A protein surface that mixes charged groups with exposed hydrocarbon poses a double problem for a binder. Every charge that is covered loses water and needs a polar partner in return, while the nonpolar patches between them call for a close steric fit. The site considered here, on a P-loop NTPase from a Rhodothermales bacterium, was of this kind. It consisted mostly of loops, with aspartates and arginines set among leucine, proline, alanine and phenylalanine.

The target sequence was: MFDVDPHDAGVVTVVSGKGGVGKSVVAVNLAVSLAREGRRIALIDADAGQGSCAYLLGHGSDVRLVSPDPSLDAGEALDFLESSLIQLRDWADLVLIDAPAGIGTLVRWALDRSDSGLLVLVDEPTAVADAYALVKMTWRLDPAFPFAGVVNMADSAVEAADVVERFSSLTSHFLDRKILYAGWVPFSDAMRQSVRRQVPAAATDRAMSRVFGDLAGRVRCGVFPTLAPLAMN

The starting binder, a nanobody of 116 residues, was: QVQLQESGGGLVQAGGSLRLSCAASGNISSFKFVGWYRQAPGKEREFVAGITRYYTDEADSVKGRFTISRDNAKNTVYLQMNSLKPEDTAVYYCAARERGEDYWYWGQGTQVTVSS

Modelled complex:
């Protein structure tokens, strides 16, 4: 069974194999949706240097955002992120980490500190290949580390489920393990407008609020048990 | 220095069951990962099942037959092996890794032999 401490929040890292898949937009909107359910949500922007999560969140959010100062070097940024995570786990119900794309030092740090990973996928061969490399790297150190796939910019639920199924077939064949399915995010003008307006679509658009509400529910209750205790002892 | 000790191995007929135990000298719940690996003669060591803070997983090759669990009060991780097959014959190792470390702690292994 798992040891659950109410002062030691679960940590979920949002990851992708390559840039340009909408990872930070997904992370921000998921955080907003969870916070609107009345939870204390911390979001760590480990994909720093551009302040992407602050820009996407805008003003008026209940999400507690932490970003390292862009002037910090890599070691200083890592020290800041580590210190911030310790403090945020004491306060939050859940901590989300928006990790950099790829397999560098910061994404490895984020995954090592996380209970689970939310893998943002698109149906594109190079994105799939890079996501596979990320999962393989992680499972070398943590073979039972749970990943769940969110397919971004999907045309349908059927397409999204097929993307994850094909990815899991690949990992099952070569790595003897599968990822879970968390859901999908459609391509949407509301999402594009939300970036331009700096107001998350999950807070302002009915369709996107439902999309991220469903994803939040799966993260909270079913896909990752970070917010729900498993039978312990 | 953390030590892991396996027990519960032995000889069993195909279709039978065994429960392996991995007792830790340190606090087993503090590890990022605790799990079971196995190595058959002439083969590489392979992942069998693992447990993290909130999640368990078993290799696809044993899923539905093997189940990992943890008892924090006894500082022990278990591998329940059901519907055993001769192909499951191997030395079974407990392994653990701490957060932030590349180093693994390994037990000495316990032999499981499944006869037909």
């Amino acid at each position: 069974m798992f040891d659950v401490d109410p002062h030691d929040a679960g940590v979920v890292t949002v990851v992708s194999g390559k840039g340009g898949v909408g990872k930070s937009v997904v992370a921000v909107n998921l955080a907003v949706s969870l916070a609107r359910e009345g939870r204390r949500i911390a979001l760590i922007d480990a994909d720093a240097g551009q302040g992407s999560c602050a820009y996407l969140l805008g003003h008026g959010s209940d999400v507690r955002l932490v970003s390292p100062d862009p002037s910090l070097d890599a070691g200083e940024a890592l020290d800041f992120l580590e210190s911030s995570l310790i403090q945020l786990r004491d306060w939050a119900d859940l901590v989300l980490i928006d990790a950099p794309a790829g397999i560098g030092t910061l994404v490895r740090w984020a995954l090592d500190r996380s209970d689970s990973g939310l893998l943002v996928l698109v149906d594109e061969p190079t994105a799939v290949a890079d996501a596979y490399a990320l999962v393989k790297m992680t499972w070398r150190l943590d073979p039972a580390f749970p990943f769940a796939g969110v397919v971004n910019m999907a045309d349908s639920a059927v397409e999204a489920a097929d993307v994850v199924e094909r990815f899991s077939s690949l990992t099952s064949h070569f790595l003897d393990r599968k990822i879970l399915y968390a859901g999908w995010v459609p391509f949407s003008d509301a999402m594009r407008q939300s970036v331009r307006r700096q107001v998350p679509a999950a807070a302002t658009d009915r369709a996107m609020s439902r999309v991220f509400g469903d994803l939040a529910g799966r993260v909270r209750c079913g896909v990752f048990p970070t917010l729900a205790p498993l039978a312990m002892n | 220095q953390v030590q892991l000790q396996e027990s519960g191995g032995g000889l069993v007929q195909a279709g039978g069951s065994l429960r392996l135990s991995c007792a830790a000298s340190g606090n087993i719940s503090s590890f990022k990962f605790v799990g079971w690996y196995r190595q058959a003669p002439g083969k590489e060591r392979e992942f069998v099942a693992g447990i993290t803070r909130y999640y368990t997983d078993e290799a696809d090759s044993v899923k539905g037959r093997f189940t990992i669990s943890r008892d924090n009060a006894k500082n022990t991780v278990y591998l329940q092996m059901n519907s055993l097959k001769p192909e499951d014959t191997a030395v079974y190792y407990c392994a653990a890794r701490e957060r932030g470390e590349d180093y693994w702690y390994w037990g000495q292994g316990t032999q499981v032999t499944v006869s037909s």

Residues are numbered sequentially along each chain, with no antibody numbering scheme. Every structure and every effect on binding described here was computed, and none was measured.

In the starting model, the binder's K32 in CDR1 and R97 in CDR3 formed salt bridges with the target's D142, and R97 also paired with D112. From CDR2, R53 reached the target's D8 and D115. The binder's F33 rested on the target's P143 and A144, while framework residue D60 hydrogen-bonded to the target's S172 and D176. A script chose the replacements, and each trial was built on and compared with the incumbent, the best design up to that point.

Trial 1 introduced R53F/Y54W in CDR2, and predicted affinity was far lower. R53 had supplied salt bridges to the target's D8 and D115 and a hydrogen bond to the D8 backbone, while Y54 had lain against the target's V4 and D115. The variant could not be placed reliably on the target. Phenylalanine offers a carboxylate no charged partner, which made the loss of arginine a plausible cause, although this trial could not separate the two replacements.

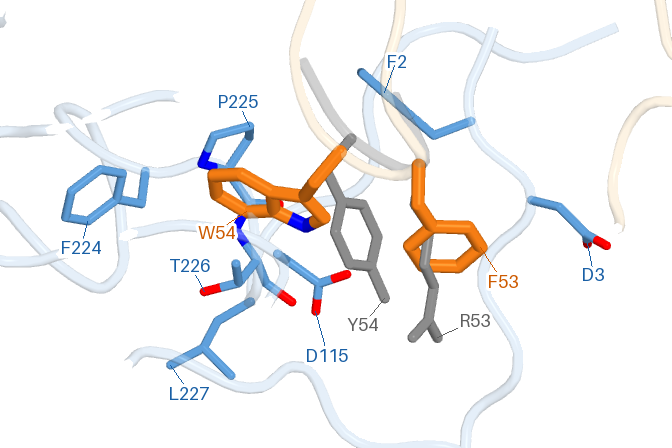
R53F/Y54W laid onto the earlier design's pose near the target's F2, D3, D115 and F224 to L227, with old side chains gray, new ones orange and target residues blue. These views use one predicted model apiece and draw its polar contacts as dashes; some don't hold up in repeat predictions, and the text doesn't count them.

In trial 2, I51M in CDR2 improved the modelled interface. The isoleucine had leaned on the target's F2, whereas the methionine only grazed A144. The binder also lost the contact of Y54 with the target's V4 and the side-on contact of R99 with D112. An unbranched, flexible side chain may have let the loop settle more comfortably, but the contacts did not explain the gain. The M51 design became the incumbent.

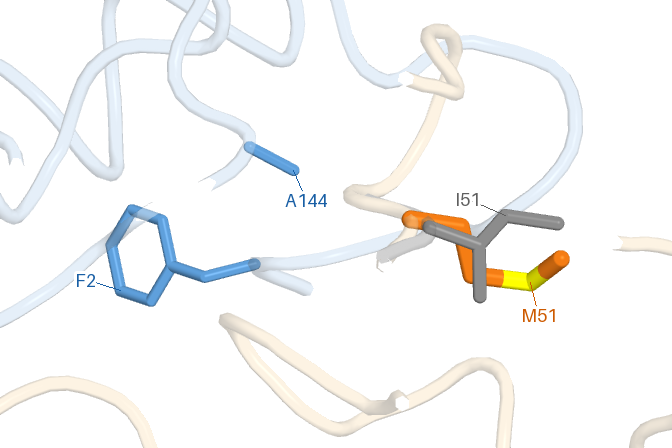
I51M with the target's F2 and A144.

Y54N, in trial 3, was predicted to impair binding severely. The tyrosine ring had covered the target's D115 and P225, and the shorter asparagine met T226 instead. Small gains elsewhere, with the binder's F33 touching the target's D142 and R99 again lying against D112, did not compensate. The position appeared to need a broad side chain that a small amide could not replace.

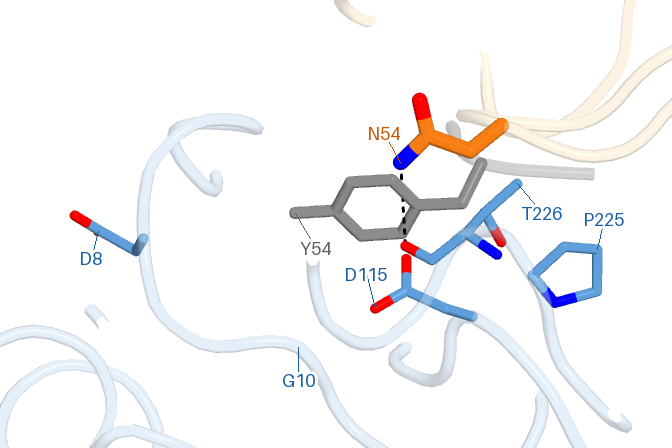
Y54N with the target's D8, G10, D115, P225 and T226.

The Y103S variant of trial 4 underperformed in silico. Neither tyrosine nor serine at this CDR3 position kept up any contact with the target, so no lost interaction accounted for the result. The ring may have helped to hold CDR3 in shape.

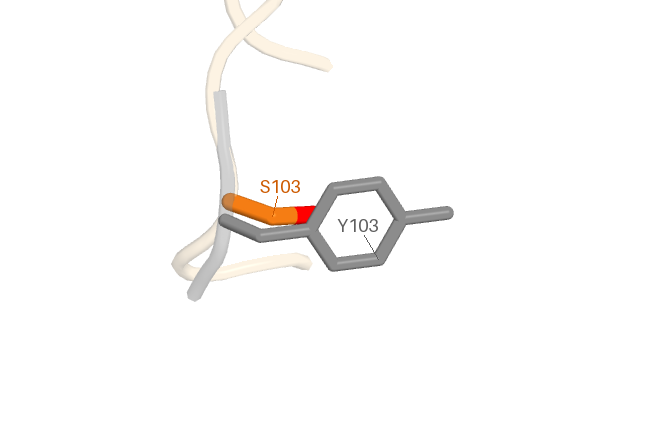
Y103S, with no target residue near enough to be drawn.

Trial 5 placed G100L in the same loop and gave a design expected to be a weaker binder. Leucine kept the backbone hydrogen bond that glycine had made to the target's D112 and added side-chain contact with D112 and R113. Its neighbour in the binder, R99, however, lost both its hydrogen bond to the D112 backbone and its contact with R113. The added bulk seemed to displace a useful arginine, and it set hydrocarbon against charged residues.

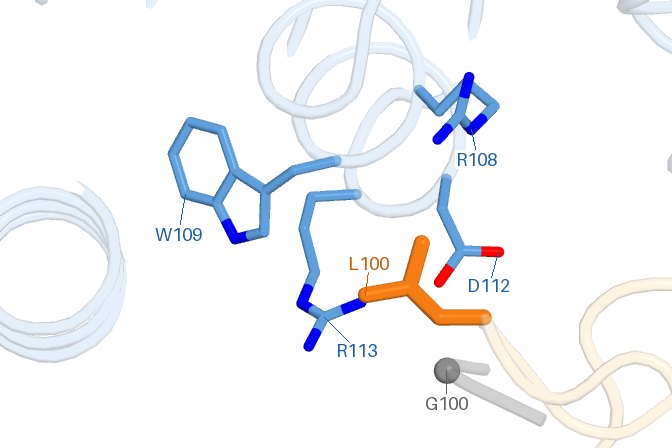
G100L with the target's R108, W109, D112 and R113.

With G50T in trial 6, the modelled interface deteriorated sharply. The glycine, at the start of CDR2, had been in marginal contact with the target's A144, and no dependable binding geometry emerged for the threonine variant. There was probably too little room for a branched side chain so close to the target's loop.

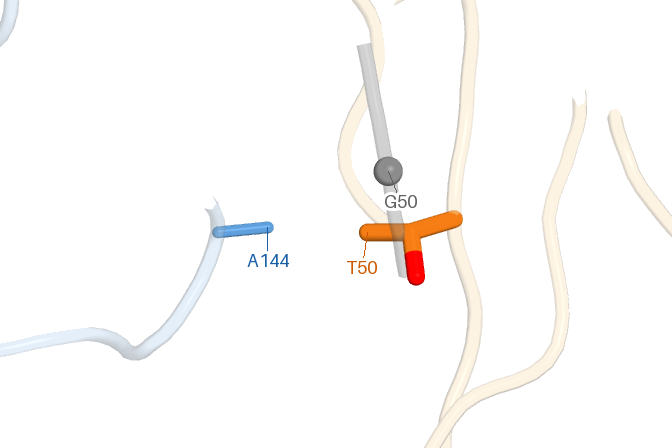
G50T with the target's A144.

Trial 7 combined F33K/R99M, and predicted affinity fell steeply. F33 had covered the target's P143 and A144, a nonpolar patch poorly suited to a lysine's charge. R99 had touched the target's R113 and donated a hydrogen bond to the D112 backbone, which a methionine side chain cannot do. The variant found no convincing orientation, so any relief of the repulsion between R99 and the target's R89 went unrewarded. Either replacement could have been responsible.

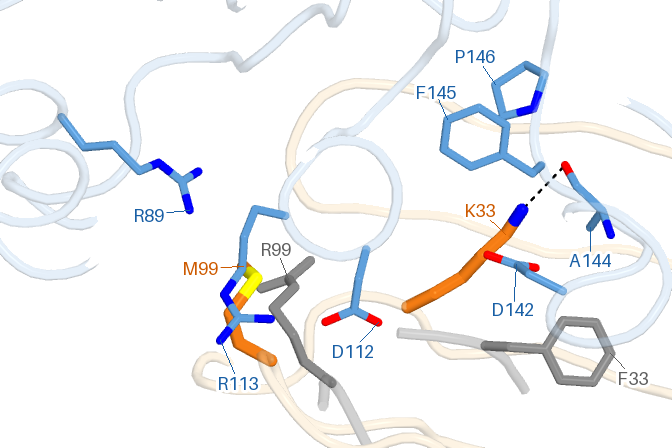
F33K/R99M with the target's R89, D112, R113, D142 and A144 to P146.

The CDR1 pair F31I/V34I, in trial 8, outperformed the incumbent in silico. Neither original residue had held a lasting contact with the target. Afterwards I31 lay against the target's F2, I34 against M1 and F2, and the binder's unchanged I28 also reached M1. Aliphatic side chains suit methionine and phenylalanine, and the gain probably came from a small hydrophobic cluster around the target's N-terminus. The credit belonged to the pair, and both replacements joined M51 in the incumbent.

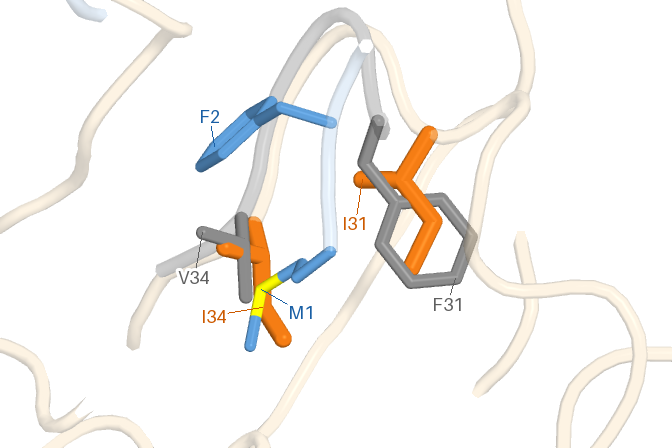
F31I/V34I with the target's M1 and F2.

Trial 9 tested Y55I in CDR2, which was expected to make a much weaker binder. In the incumbent, this tyrosine spread across the target's D115, S116, P146, F224, P225 and L227 and hydrogen-bonded to the P225 backbone. With isoleucine, the placement of the binder became uncertain. Hydrophobicity alone was apparently insufficient where the reach, flat face and hydroxyl of tyrosine had been in use.

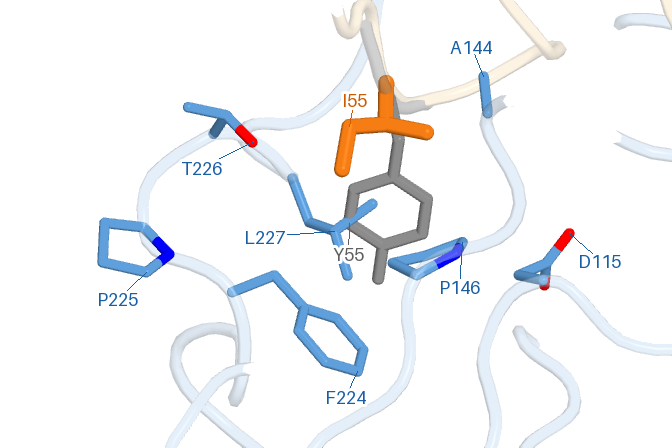
Y55I with the target's D115, A144, P146 and F224 to L227.

Predicted affinity was also much lower for A59Q in trial 10. Alanine and glutamine alike only brushed the target's D176, but the binder's adjacent D60 lost its backbone-to-backbone hydrogen bond with that residue. Farther away, I28 parted from the target's M1 and Y55 from F224. The longer side chain may have shifted the binder as a whole without earning a contact of its own.

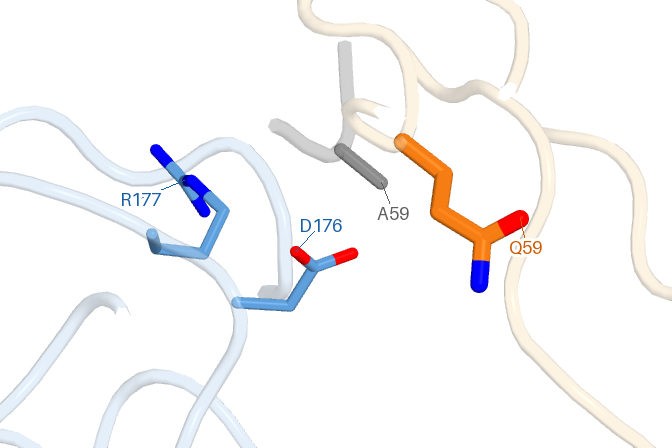
A59Q with the target's D176 and R177.

In trial 11, I34W/R97H caused a large deterioration of the modelled interface. I34 had fitted against the target's M1 and F2. R97 had bridged the target's D112 and D142 while lying along L141 and hydrogen-bonding to its backbone. The variant had no well-defined binding mode. Tryptophan may have overfilled the cluster, and histidine, shorter and mostly neutral, would hardly span both carboxylates, but the two effects could not be told apart.

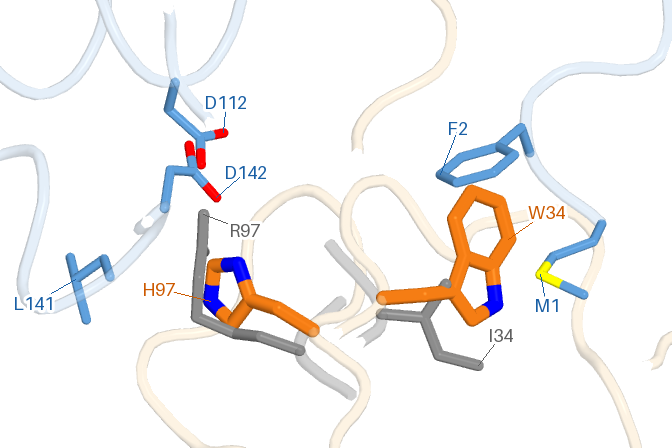
I34W/R97H laid onto the earlier design's pose, with the target's M1, F2, D112, L141 and D142.

M51F/R97G, in trial 12, underperformed by a wide margin in silico. M51, which by this stage touched the target's F2, gave way to a rigid ring, and glycine removed the side chain that had engaged D112, L141 and D142. Again the complex could not be modelled with confidence. Two heavy losses sharing a change at R97 pointed to that arginine, although neither isolated it.

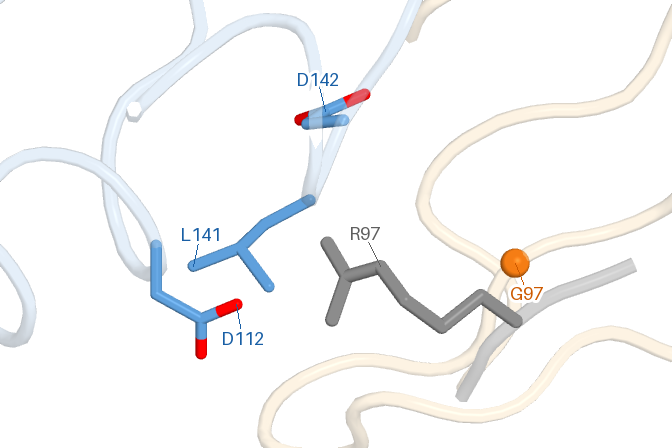
R97G, one of the two replacements, with the target's D112, L141 and D142.

Trial 13 made Y54W alone, and predicted affinity was essentially unchanged. Tyrosine had contacted the target's D115 and A228, and tryptophan kept the contact with D115. Set beside Y54N, this suggested that a large aromatic face mattered more than the particular ring. It also cast suspicion on R53F in trial 1, though the background had since changed. The incumbent kept its tyrosine.

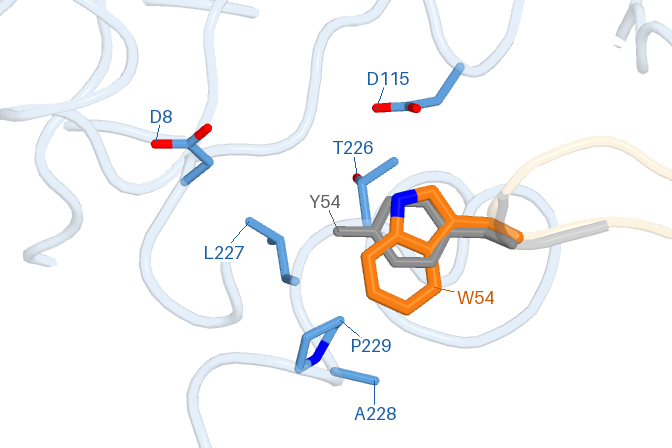
Y54W with the target's D8, D115 and T226 to P229.

S29R/A59P, in trial 14, left the modelled interface about as good as before. The arginine in CDR1, like the serine, merely skimmed the target's F2 and D3. Proline sat more closely on the target's D176 than alanine had, but the binder's D60 lost its packing and its backbone-to-backbone hydrogen bond there, and K32 lost its bond to the D112 backbone. Gains and losses may have cancelled. Since the same D60 bond had broken with A59Q, its loss alone was unlikely to explain that earlier result. Neither replacement was carried forward.

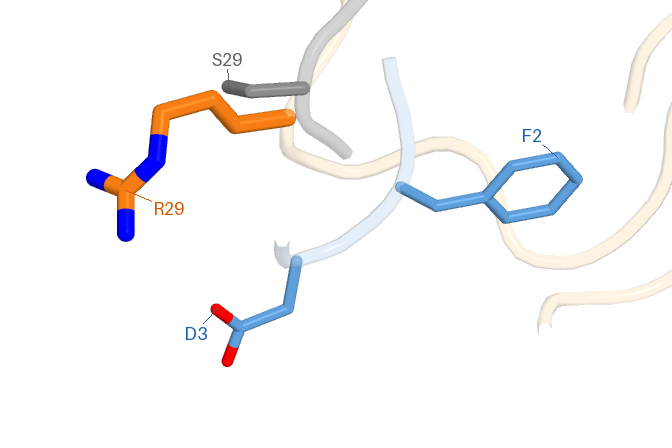
S29R, one of the two replacements, with the target's F2 and D3.

Trial 15 introduced D57Q in CDR2, which was predicted to improve binding greatly. Aspartate had lain against the target's A144 and R177 and formed a salt bridge with the latter. Glutamine kept both contacts without the salt bridge. Elsewhere, the binder's S29 gained a backbone-to-backbone hydrogen bond with the target's D3, Y54 reached C221 and Y55 reached L180. In exchange, Y55 left D115 and F224, and K32 lost its bond to the D112 backbone. A neutral amide is cheaper to bury than a carboxylate, particularly on an aspartate-rich surface, and that saving, together with the rearranged contacts, may have outweighed the ion pair. This variant became the incumbent.

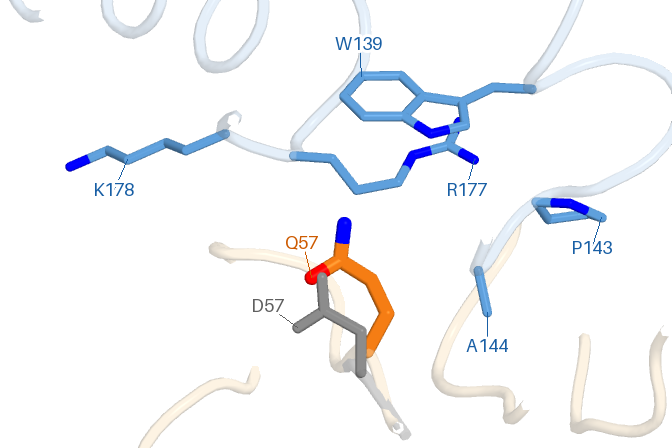
D57Q with the target's W139, P143, A144, R177 and K178.

The best design overall therefore carried F31I/V34I/I51M/D57Q. It had a confidently modelled interface and was expected to be a much stronger binder than the starting nanobody.

Its sequence was: QVQLQESGGGLVQAGGSLRLSCAASGNISSIKFIGWYRQAPGKEREFVAGMTRYYTQEADSVKGRFTISRDNAKNTVYLQMNSLKPEDTAVYYCAARERGEDYWYWGQGTQVTVSS

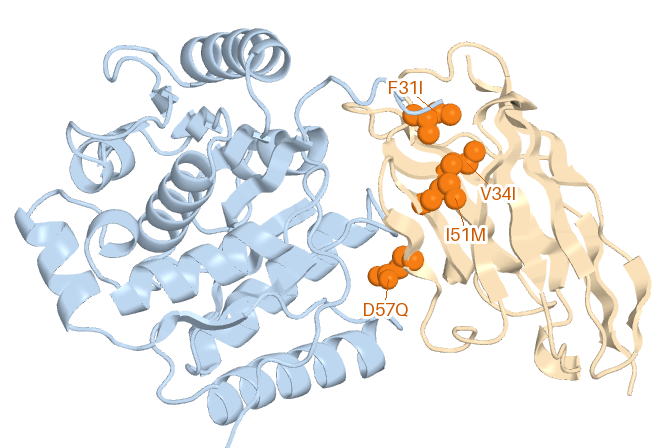
The final complex, with the target pale blue, the binder pale orange and the side chains that differ from the start as orange spheres.

Taken together, the predictions favored a binder that gathered the target's M1 and F2 among medium-sized nonpolar side chains, namely I28, I31, I34 and M51. They favored a large aromatic at binder position 54, tyrosine at 55, and neutral glutamine over aspartate at 57, beside the target's A144 and R177. On the less direct evidence of paired replacements, they also favored F33 over the target's P143 and A144, and arginines at 53, 97 and 99. In the final model, R53 bonded to the backbone of the target's D3 and D5, R97 engaged D112 and L141, and R99 paired with D3. The binder's K32 and D60, never varied, supplied polar contacts at the target's D142 and D176.

The changes to avoid, by the same predictions, were added bulk at the binder's G50 and G100, glutamine at 59, the loss of the rings at 54, 55 and 103, and probably any exchange of those arginines for uncharged residues.